Edits to a nanobody against a MoaD/ThiS family protein

A histidine, sitting in a loop just past the end of a helix, is the only aromatic residue in the site considered here. The helix beside it carries both acidic and aliphatic side chains, and a strand runs alongside. The target is a MoaD/ThiS family protein from Caldilineaceae, and the binder is a nanobody (VHH).

Target sequence: MQIPVRLSAALAQISGTPRLQVTVSDGATVADVIEALTALHPDLASRLQRAVPMVAGRHAAPGDRVNDGEEVAFLLPVAGGAR

Starting nanobody: QVQLQQSGGGLVQAGGSLRLSCAASGRTSSIYVIGWFRQAPGKEREFVGGIIWRKDIKTYADSVRGRFTISRDDAKATVYLQMNSLKPEDTAVYYCATNDVTNNPRVGLKFEIWGQGTQVTVSS

Predicted complex (target, then binder):
């Protein structure tokens, strides 16, 4: 299945692109998407540890499953508690 | 150590196709990921796509989505970049790269091993 990935501006500056397409097997999780990003963009690794994953506009945990075609976004936390 | 040997570039008309090869040699069992990058004249190098070897997980930049496909041949320790529907904007030197996890087992290390580069030129 194919997962559109959107990166916040700070992450996109490191990766060179604000959007990526990740191809994973059925039953994959947010953690599998994170592994793909960190392996292919090693400079993202520390920032992704701090990022908030969002699936379909909701906060997600690494163990949460992803669905075909649903966007996974990674947002950096800001002062004042936005997530 | 791992070495990467590239082949397959050249001149092609817009709308055409090319397949680039990236053959790994040496301690190929240490390969975790192979990435493809490109650099056009006067521009910064950009990520094109990549593959996590053991999991067959592929990632593509949005600019090449649906046109470029990454595949592998485990027996030859070779990764391919199939480039279809080529545009003049795809003209660049293409590089494959890897990291060697034997000495650095953690994910997140920079790509340290690079192929020699392959010119791709797309004419109208």
């Amino acid at each position: 299945m194919q997962i559109p990935v959107r990166l916040s501006a700070a992450l996109a500056q490191i990766s060179g692109t604000p959007r990526l397409q990740v191809t994973v097997s059925d039953g994959a999780t947010v953690a599998d998407v994170i592994e793909a990003l960190t392996a292919l963009h090693p400079d993202l690794a520390s920032r992704l540890q701090r990022a908030v994953p969002m699936v379909a506009g909701r906060h997600a945990a690494p163990g949460d499953r992803v669905n075909d075609g649903e966007e996974v976004a990674f947002l950096l936390p800001v002062a004042g508690g936005a997530r | 150590q791992v070495q990467l040997q590239q082949s397959g570039g050249g001149l092609v008309q817009a709308g055409g196709s090319l397949r680039l090869s990236c053959a790994a040699s040496g301690r190929t069992s240490s390969i975790y990921v192979i990435g493809w990058f490109r650099q056009a004249p006067g521009k910064e190098r950009e990520f094109v796509g990549g593959i996590i070897w053991r999991k067959d997980i592929k990632t593509y930049a949005d600019s090449v989505r649906g046109r470029f496909t990454i595949s592998r041949d485990d027996a030859k320790a070779t990764v391919y970049l199939q480039m279809n529907s080529l545009k003049p904007e795809d003209t660049a030197v293409y590089y494959c790269a890897t990291n060697d996890v034997t000495n650095n087992p953690r994910v997140g290390l920079k790509f340290e091993i690079w192929g020699q580069g392959t010119q791709v030129t797309v004419s109208s």

All structures and effects on binding are evaluated by computation, and none is measured. Residues are numbered sequentially along each chain, not by an antibody scheme. Each mutant is built on, and compared with, the best design so far, called the template. The first template is the starting nanobody, which the model cannot place reliably on the target.

Mutant 1. The edit is asparagine in place of Thr59, in the binder's CDR2, where no contacts can yet be assigned. The asparagine variant shows reduced predicted binding and is dropped. Its placement is also uncertain, so no contact explains the decline.

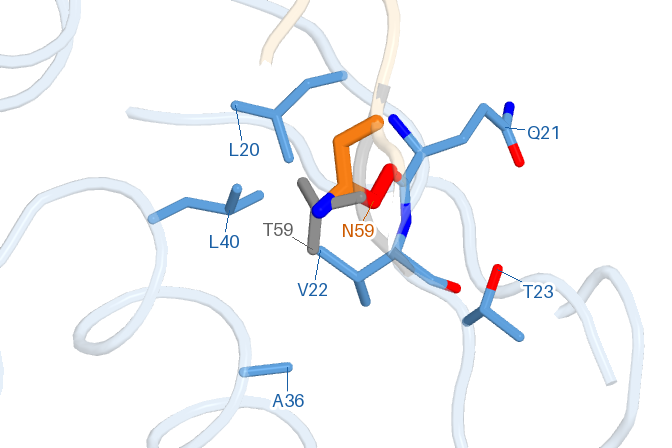
Asparagine in place of Thr59 near target Leu20, Val22, Ala36 and Leu40, with the old side chain gray, the new one orange and target residues blue. In every panel, a dashed line is a polar contact in that particular model; the text follows the consensus of the predictions, so the two can differ.

Mutant 2. Serine in place of Gly50 adds a small polar side chain to CDR2, at another position with no known contacts. According to the model, this edit decreases binding. The complex remains ill defined, leaving the cause open, and glycine stays.

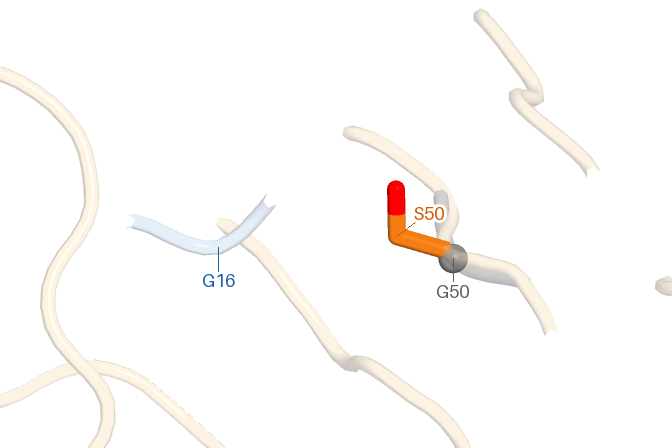
Serine in place of Gly50 near target Gly16, with the template laid onto the mutant's pose.

Mutant 3. Glycine in place of Lys110 removes a long, positively charged side chain from CDR3, again with no assigned partner. With the template as the baseline, predicted affinity stays about level. No defined binding mode emerges, and the edit is not kept.

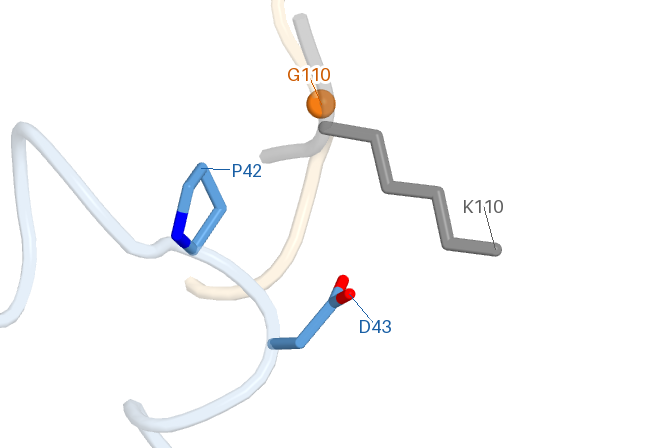
Glycine in place of Lys110, with target Pro42 and Asp43.

Mutant 4. Two edits are made in CDR3: valine in place of Leu109 and tyrosine in place of Phe111. Neither old residue has established contacts. In this variant, the modelled association is far stronger than in the template, and the nanobody takes up a well-defined position. Tyr111 lies against target Leu40 and Pro42 and hydrogen-bonds to the Leu40 backbone, while Val109 only grazes Pro42. Tyrosine's added hydroxyl could anchor the loop at the end of the helix, where backbone carbonyls are often free, although the edits are not tested separately. Both carry forward in the new template.

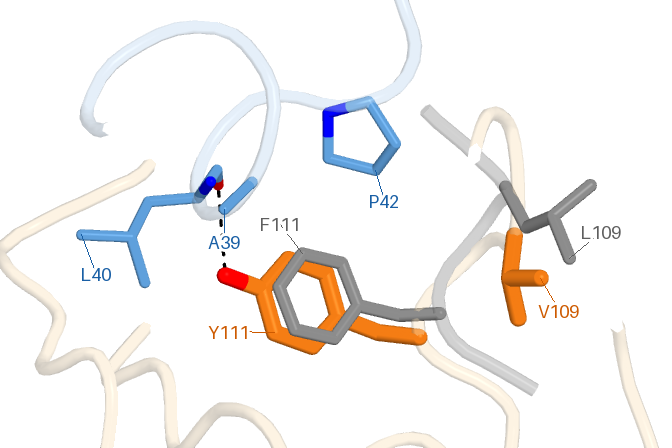
Valine in place of Leu109 and tyrosine in place of Phe111, with target Ala39, Leu40 and Pro42.

Mutant 5. This mutant has lysine in place of Thr59 and phenylalanine in place of Tyr111. Thr59 rests against target Val22, Ala36 and Leu40 and hydrogen-bonds to His41, and Tyr111 makes the contacts just described. In summary, the pair is a large predicted setback, and it is rejected. The defined placement is lost. Putting a charge in a hydrophobic patch and removing the tyrosine hydroxyl are both plausible causes.

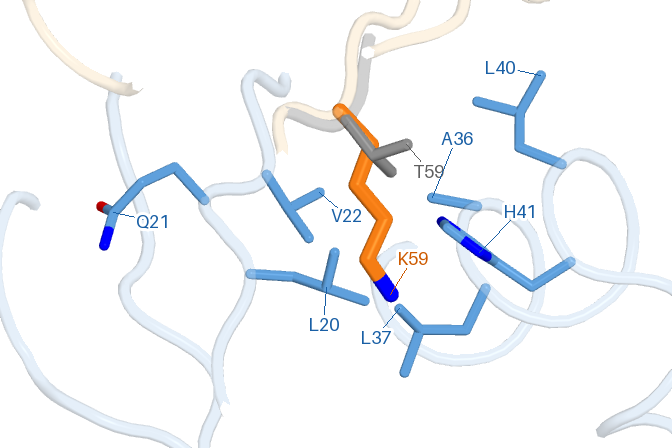
Lysine in place of Thr59, laid onto the template's pose, with target Leu20, Val22, Ala36, Leu40 and His41.

Mutant 6. Valine in place of Ile52 shortens a CDR2 side chain that touches target Glu35, Ala39 and Leu40. The valine variant shows reduced computed binding, so the template stands. Val52 touches Ala36 and Leu40, and the binder's Thr59 trades its packing against Val22, Ala36 and Leu40 for contact with Leu20. In this background, the smaller residue appears to loosen the fit of CDR2 against the helix.

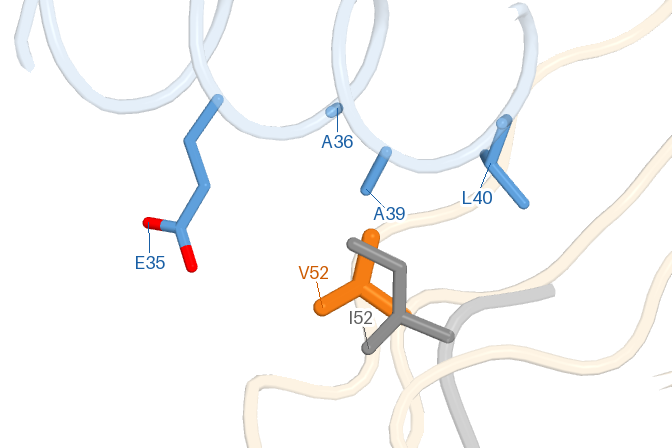
Valine in place of Ile52, with target Glu35, Ala36, Ala39 and Leu40.

Mutant 7. The edits are leucine in place of Tyr32, in CDR1, and threonine in place of Gly108, in CDR3. Tyr32 lies against target Ala39, and Gly108 just reaches Pro42. According to the model, the pair sharply decreases binding, and it is discarded. The nanobody no longer settles in one position. Leucine may cover Ala39 less well than a flat ring, or threonine may disturb a loop shape that needs glycine.

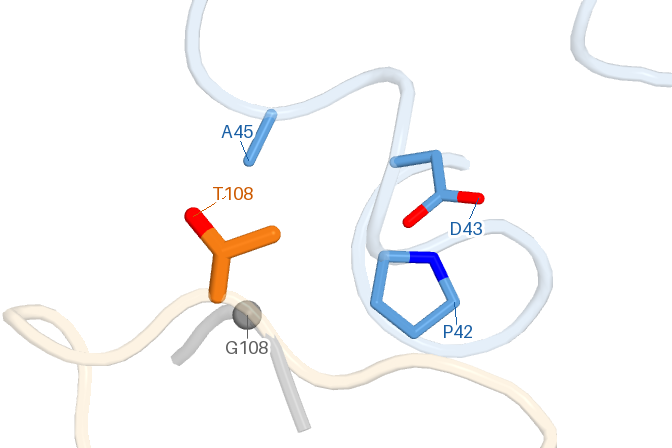
Threonine in place of Gly108, with target Pro42, Asp43 and Ala45.

Mutant 8. Three edits are combined: valine in place of Ile52, valine in place of Thr59 and glycine in place of Arg106. Ile52 and Thr59 make the contacts given above, while Arg106, in CDR3, has no consistent partner. Relative to the template, the combination raises predicted affinity, and all three edits carry forward. Val52 again touches target Ala36 and Leu40, and Val59 sits against Leu20, Val22 and Leu40, without the hydrogen bond to His41. Elsewhere in the binder, Phe47 gains contact with Leu40, Ile57 reaches Asp32, and Lys55 forms a salt bridge with Asp32. Because Val52 alone is unfavorable, the gain presumably depends on one or both of its companions. Val59 is an attractive candidate, since it swaps a hydroxyl for a methyl group among nonpolar neighbors.

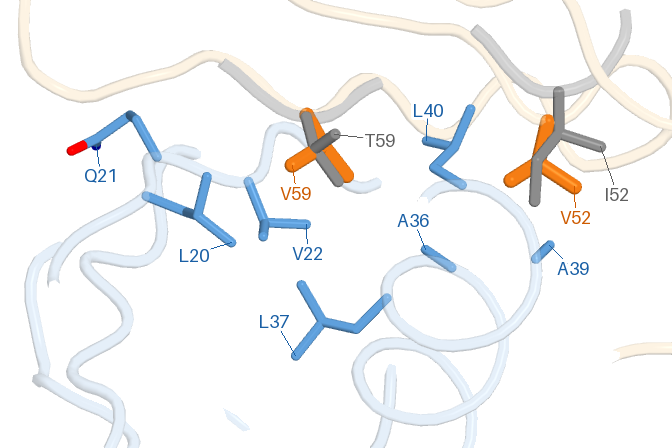
Valines in place of Ile52 and Thr59, with target Leu20, Val22, Ala36, Ala39 and Leu40.

Mutant 9. This mutant has threonine in place of Val59, isoleucine in place of Val107 and leucine in place of Val109. Val59 contacts target Leu20, Val22 and Leu40, whereas Val107 only skims Thr38 and Ala45, and Val109 skims Pro42. The modelled association is far weaker than in the template, which is retained. Ile107 gains contact with Ala45, Ser46 and Gln49, and Leu109 remains marginal. Thr59 loses Leu20, the binder's Phe47 leaves Leu40, and its Ile57 leaves Val24 and Asp32. The new CDR3 contacts seem not to offset these losses, though no single edit can be blamed.

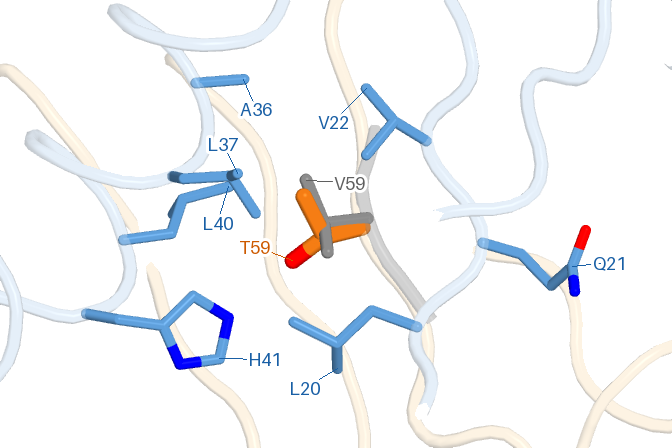
Threonine in place of Val59, with target Leu20, Val22, Ala36, Leu40 and His41.

Mutant 10. Arginine in place of Asn104 adds a positive charge at a CDR3 position with no lasting target contact. Overall, this is a neutral change in predicted binding, and it is not adopted. Arginine finds no regular partner either, which probably explains the indifference.

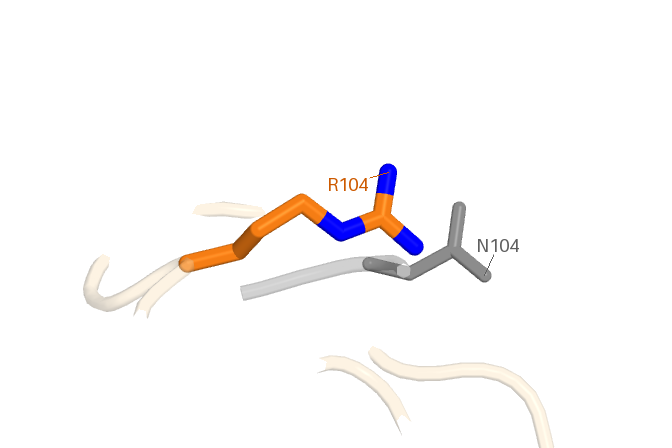
Arginine in place of Asn104, with the template laid onto the mutant's pose and no target residue close enough to draw.

Mutant 11. The edit is serine in place of Lys58, a CDR2 residue whose backbone hydrogen-bonds to that of Thr23 in the target's strand. The serine variant shows reduced predicted binding and is set aside. The backbone bond persists, and the binder's Asp62 gains a salt bridge with Arg19. However, Lys55 loses its salt bridge with target Asp32, and Ile57 loses contact with Asp32 and Ala36. Lys58 may therefore help to position its neighbors against the helix.

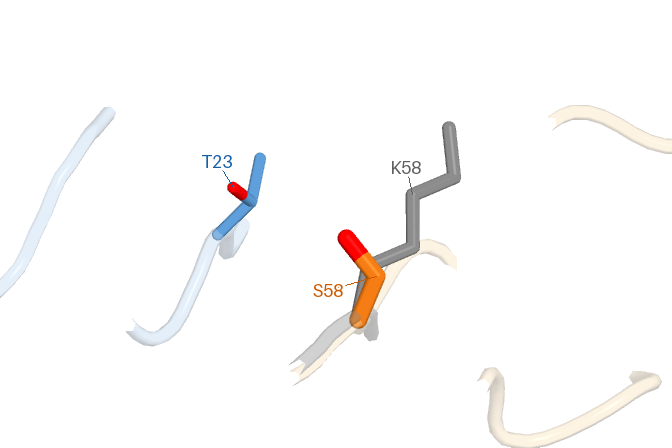
Serine in place of Lys58, with target Thr23.

Mutant 12. Aspartate in place of Asn99 introduces a negative charge at a CDR3 position that lightly brushes target Ala39. According to the model, this decreases binding, so asparagine stays. Asp99 has no persistent target contact, although the binder's Val59 gains one with Ala36. The contacts explain little, but an unpaired charge near the interface could be costly.

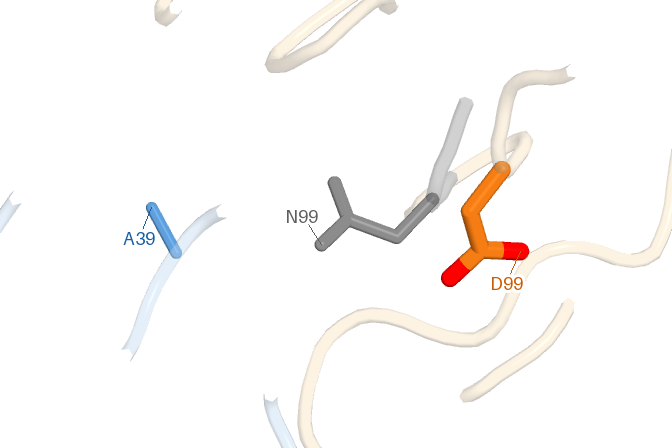
Aspartate in place of Asn99, with target Ala39.

Mutant 13. The edits are leucine in place of Gly50 and tyrosine in place of Lys58. Gly50 makes only slight contact with target Leu40, and Lys58 pairs with the Thr23 backbone. Against the template, the two edits greatly lower expected affinity, and neither is kept. Leu50 presses against Ala39 and Leu40, while Tyr58 keeps the backbone bond and also lies against Thr23. Meanwhile, the binder's Tyr32 moves from Ala39 to Glu35, Val33 loses Leu40, and Phe47 loses His41. The leucine may displace its neighbors from the helix, though the loss of Lys58 could also contribute.

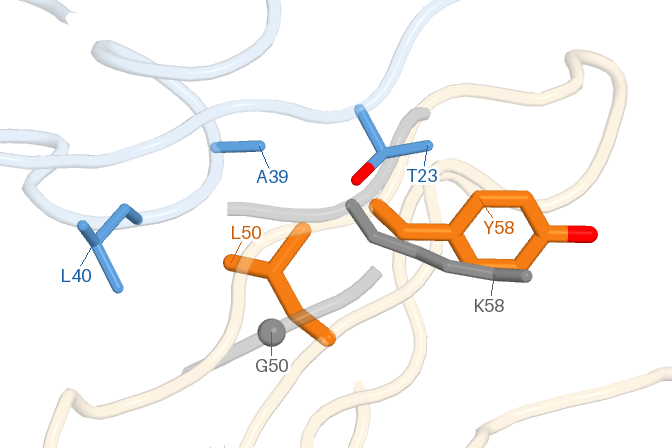
Leucine in place of Gly50 and tyrosine in place of Lys58, with target Thr23, Ala39 and Leu40.

Mutant 14. Tyrosine in place of Ile57 puts an aromatic ring at a CDR2 position that touches target Val24, Asp32 and Ala36. In this variant, the computed association is stronger, and it becomes the template. Tyr57 keeps these contacts and adds a hydrogen bond to Asp32, while the binder's Val59 gains Ala36. In exchange, Lys55 loses its salt bridge with Asp32, Tyr32 its hydrogen bond to Glu35, and Val52 its contact with Ala36. Tyrosine probably suits this spot between strand and helix because its ring covers nonpolar surface while its hydroxyl can engage the carboxylate.

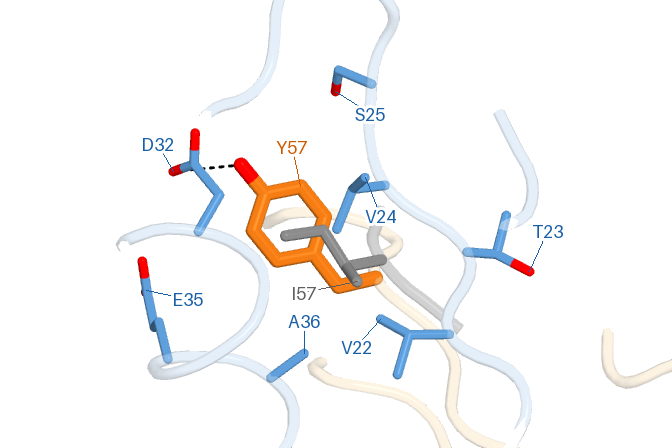
Tyrosine in place of Ile57, with target Val24, Asp32, Glu35 and Ala36.

Mutant 15. Threonine in place of Lys58 puts a short, branched side chain on the residue that pairs with the backbone of target Thr23. On balance, the edit is a predicted setback, and lysine remains. Thr58 preserves the pairing and even adds a hydrogen bond to Thr23, so the contacts do not account for the result. As with serine, the length or charge of lysine may be what is missed.

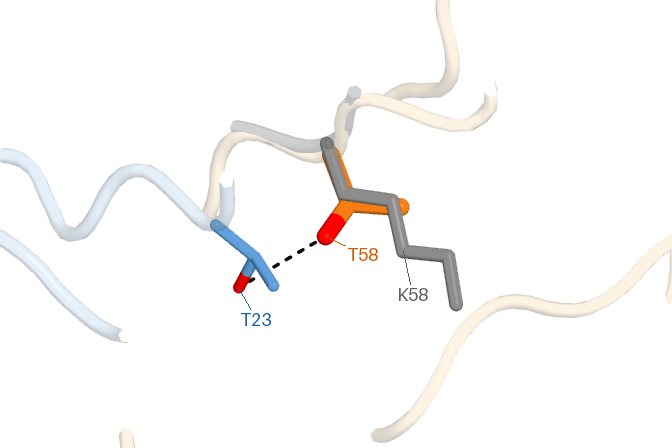
Threonine in place of Lys58, with target Thr23.

Mutant 16. This mutant has leucine in place of Ile34, in CDR1, and glutamate in place of Tyr111. Ile34 is only just within reach of target Leu40, while Tyr111 lies against Leu40 and hydrogen-bonds to its backbone. The double variant shows reduced modelled binding and is dropped. Leu34 remains peripheral, and Glu111 holds no regular contact. The latter is the likelier cause, since glutamate has no ring and cannot normally donate a hydrogen bond.

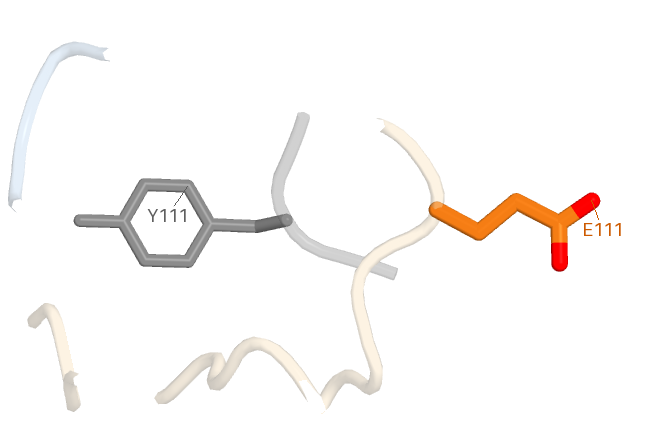
Glutamate in place of Tyr111, with the template laid onto the mutant's pose and no target residue close enough to draw.

Mutant 17. The edits are leucine in place of Gly50, aspartate in place of Tyr57 and glycine in place of Asn99. Gly50 grazes target Leu40, and Asn99 now grazes Pro42. Tyr57 contacts Val24, Asp32 and Ala36 and hydrogen-bonds to Asp32. According to the model, the set decreases binding severely, and the template is unchanged. No reliable placement remains. Repulsion between Asp57 and target Asp32 is plausible, as is crowding by Leu50, but the effects cannot be separated.

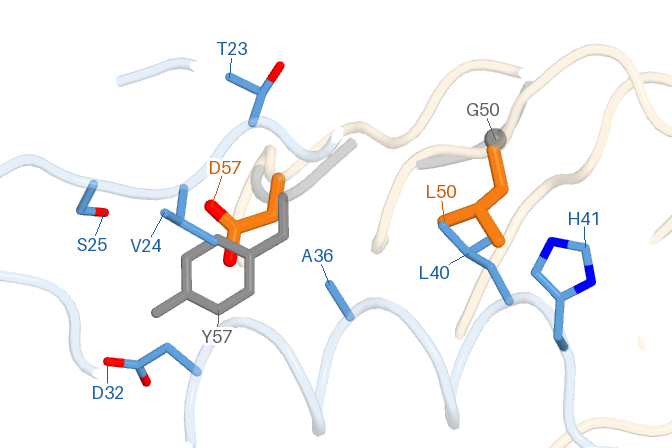
Leucine in place of Gly50 and aspartate in place of Tyr57, laid onto the template's pose, with target Val24, Asp32, Ala36 and Leu40.

Mutant 18. This mutant carries asparagine in place of Lys55, threonine in place of Asp56 and leucine in place of Asn99. In the template, Lys55 of CDR2 lies against target Glu35 and forms a salt bridge with it, while Asp56 and Asn99 have only marginal contact with Thr23 and Pro42, respectively. Compared with the template, the edits greatly lower predicted affinity, and they are rejected. The binding mode becomes uncertain. Removing the charge that pairs with Glu35 is one likely contributor, though the other edits may also matter.

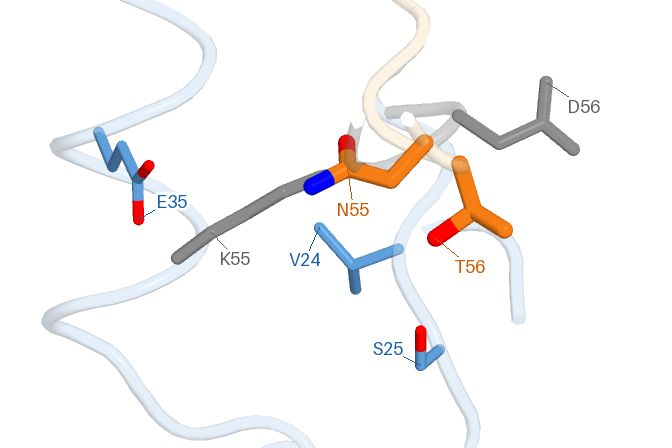
Asparagine in place of Lys55 and threonine in place of Asp56, laid onto the template's pose, with target Val24, Ser25 and Glu35.

Mutant 19. Lysine in place of Ile34 puts a charge at the CDR1 position that just reaches target Leu40. In the lysine variant, the expected association is weaker, and isoleucine stays. The faint contact with Leu40 is unchanged and does not explain this. The position usually faces into a nanobody's core, where a charge could unsettle the loops.

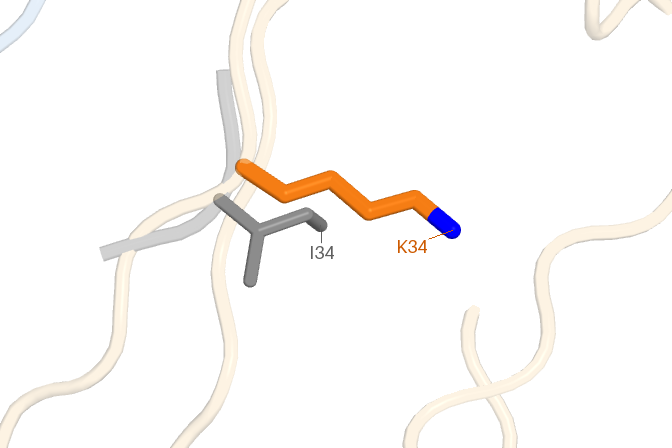
Lysine in place of Ile34, with no target residue close enough to draw.

The best design overall is mutant 14, which has a confidently modelled interface and is predicted to bind far better than the starting nanobody. It differs from the start by Val52, Tyr57, Val59, Gly106, Val109 and Tyr111.

Final nanobody: QVQLQQSGGGLVQAGGSLRLSCAASGRTSSIYVIGWFRQAPGKEREFVGGIVWRKDYKVYADSVRGRFTISRDDAKATVYLQMNSLKPEDTAVYYCATNDVTNNPGVGVKYEIWGQGTQVTVSS

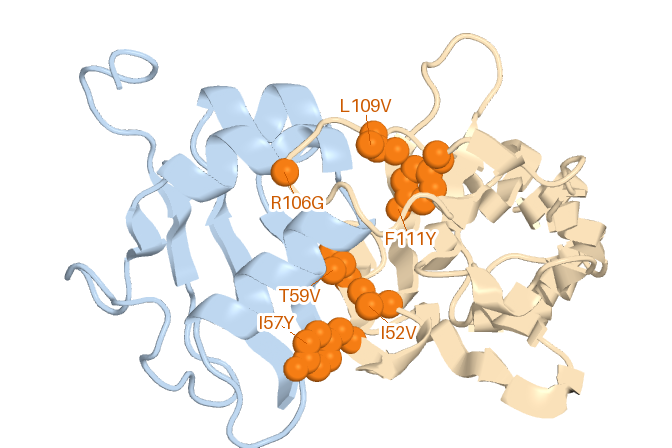
The whole final complex, with the target pale blue, the binder pale orange and the side chains that differ from the start as orange spheres.

For this target, the predictions favor a nonpolar surface built around its Leu40. The binder's Val33, Phe47, Val52, Val59 and Tyr111 all meet that residue, while Tyr32 and Val33 cover target Ala39 and Phe47 also touches His41. Position 59 appears to need a compact hydrophobic side chain, as valine there also reaches target Leu20, Val22, Ala36 and Leu37. Tyrosine is favored where a ring can lie on the surface and also form a hydrogen bond: at 111, with the Leu40 backbone, and at 57, with Asp32. Only the latter preference rests on a single edit.

Polar contacts border this patch. The binder's Lys55 supplies a positive charge opposite target Glu35. Its Lys58, Tyr60 and Asp62 pair backbone to backbone with Thr23, Gln21 and Arg19 of the target's strand, and Asp62 and Arg65 also contact Gln21. Lysine is preferred at 58 over serine or threonine, even though all three keep the pairing.

The predictions disfavor lysine at binder position 34 and aspartate at 99. With less certainty, because the evidence comes from combined edits or poorly defined complexes, they also argue against enlarging Gly50, placing polar or charged residues at 59, making 57 or 111 acidic, and removing the charge at 55. An added contact is not enough on its own, since several mutants gain one and are still predicted to bind more weakly.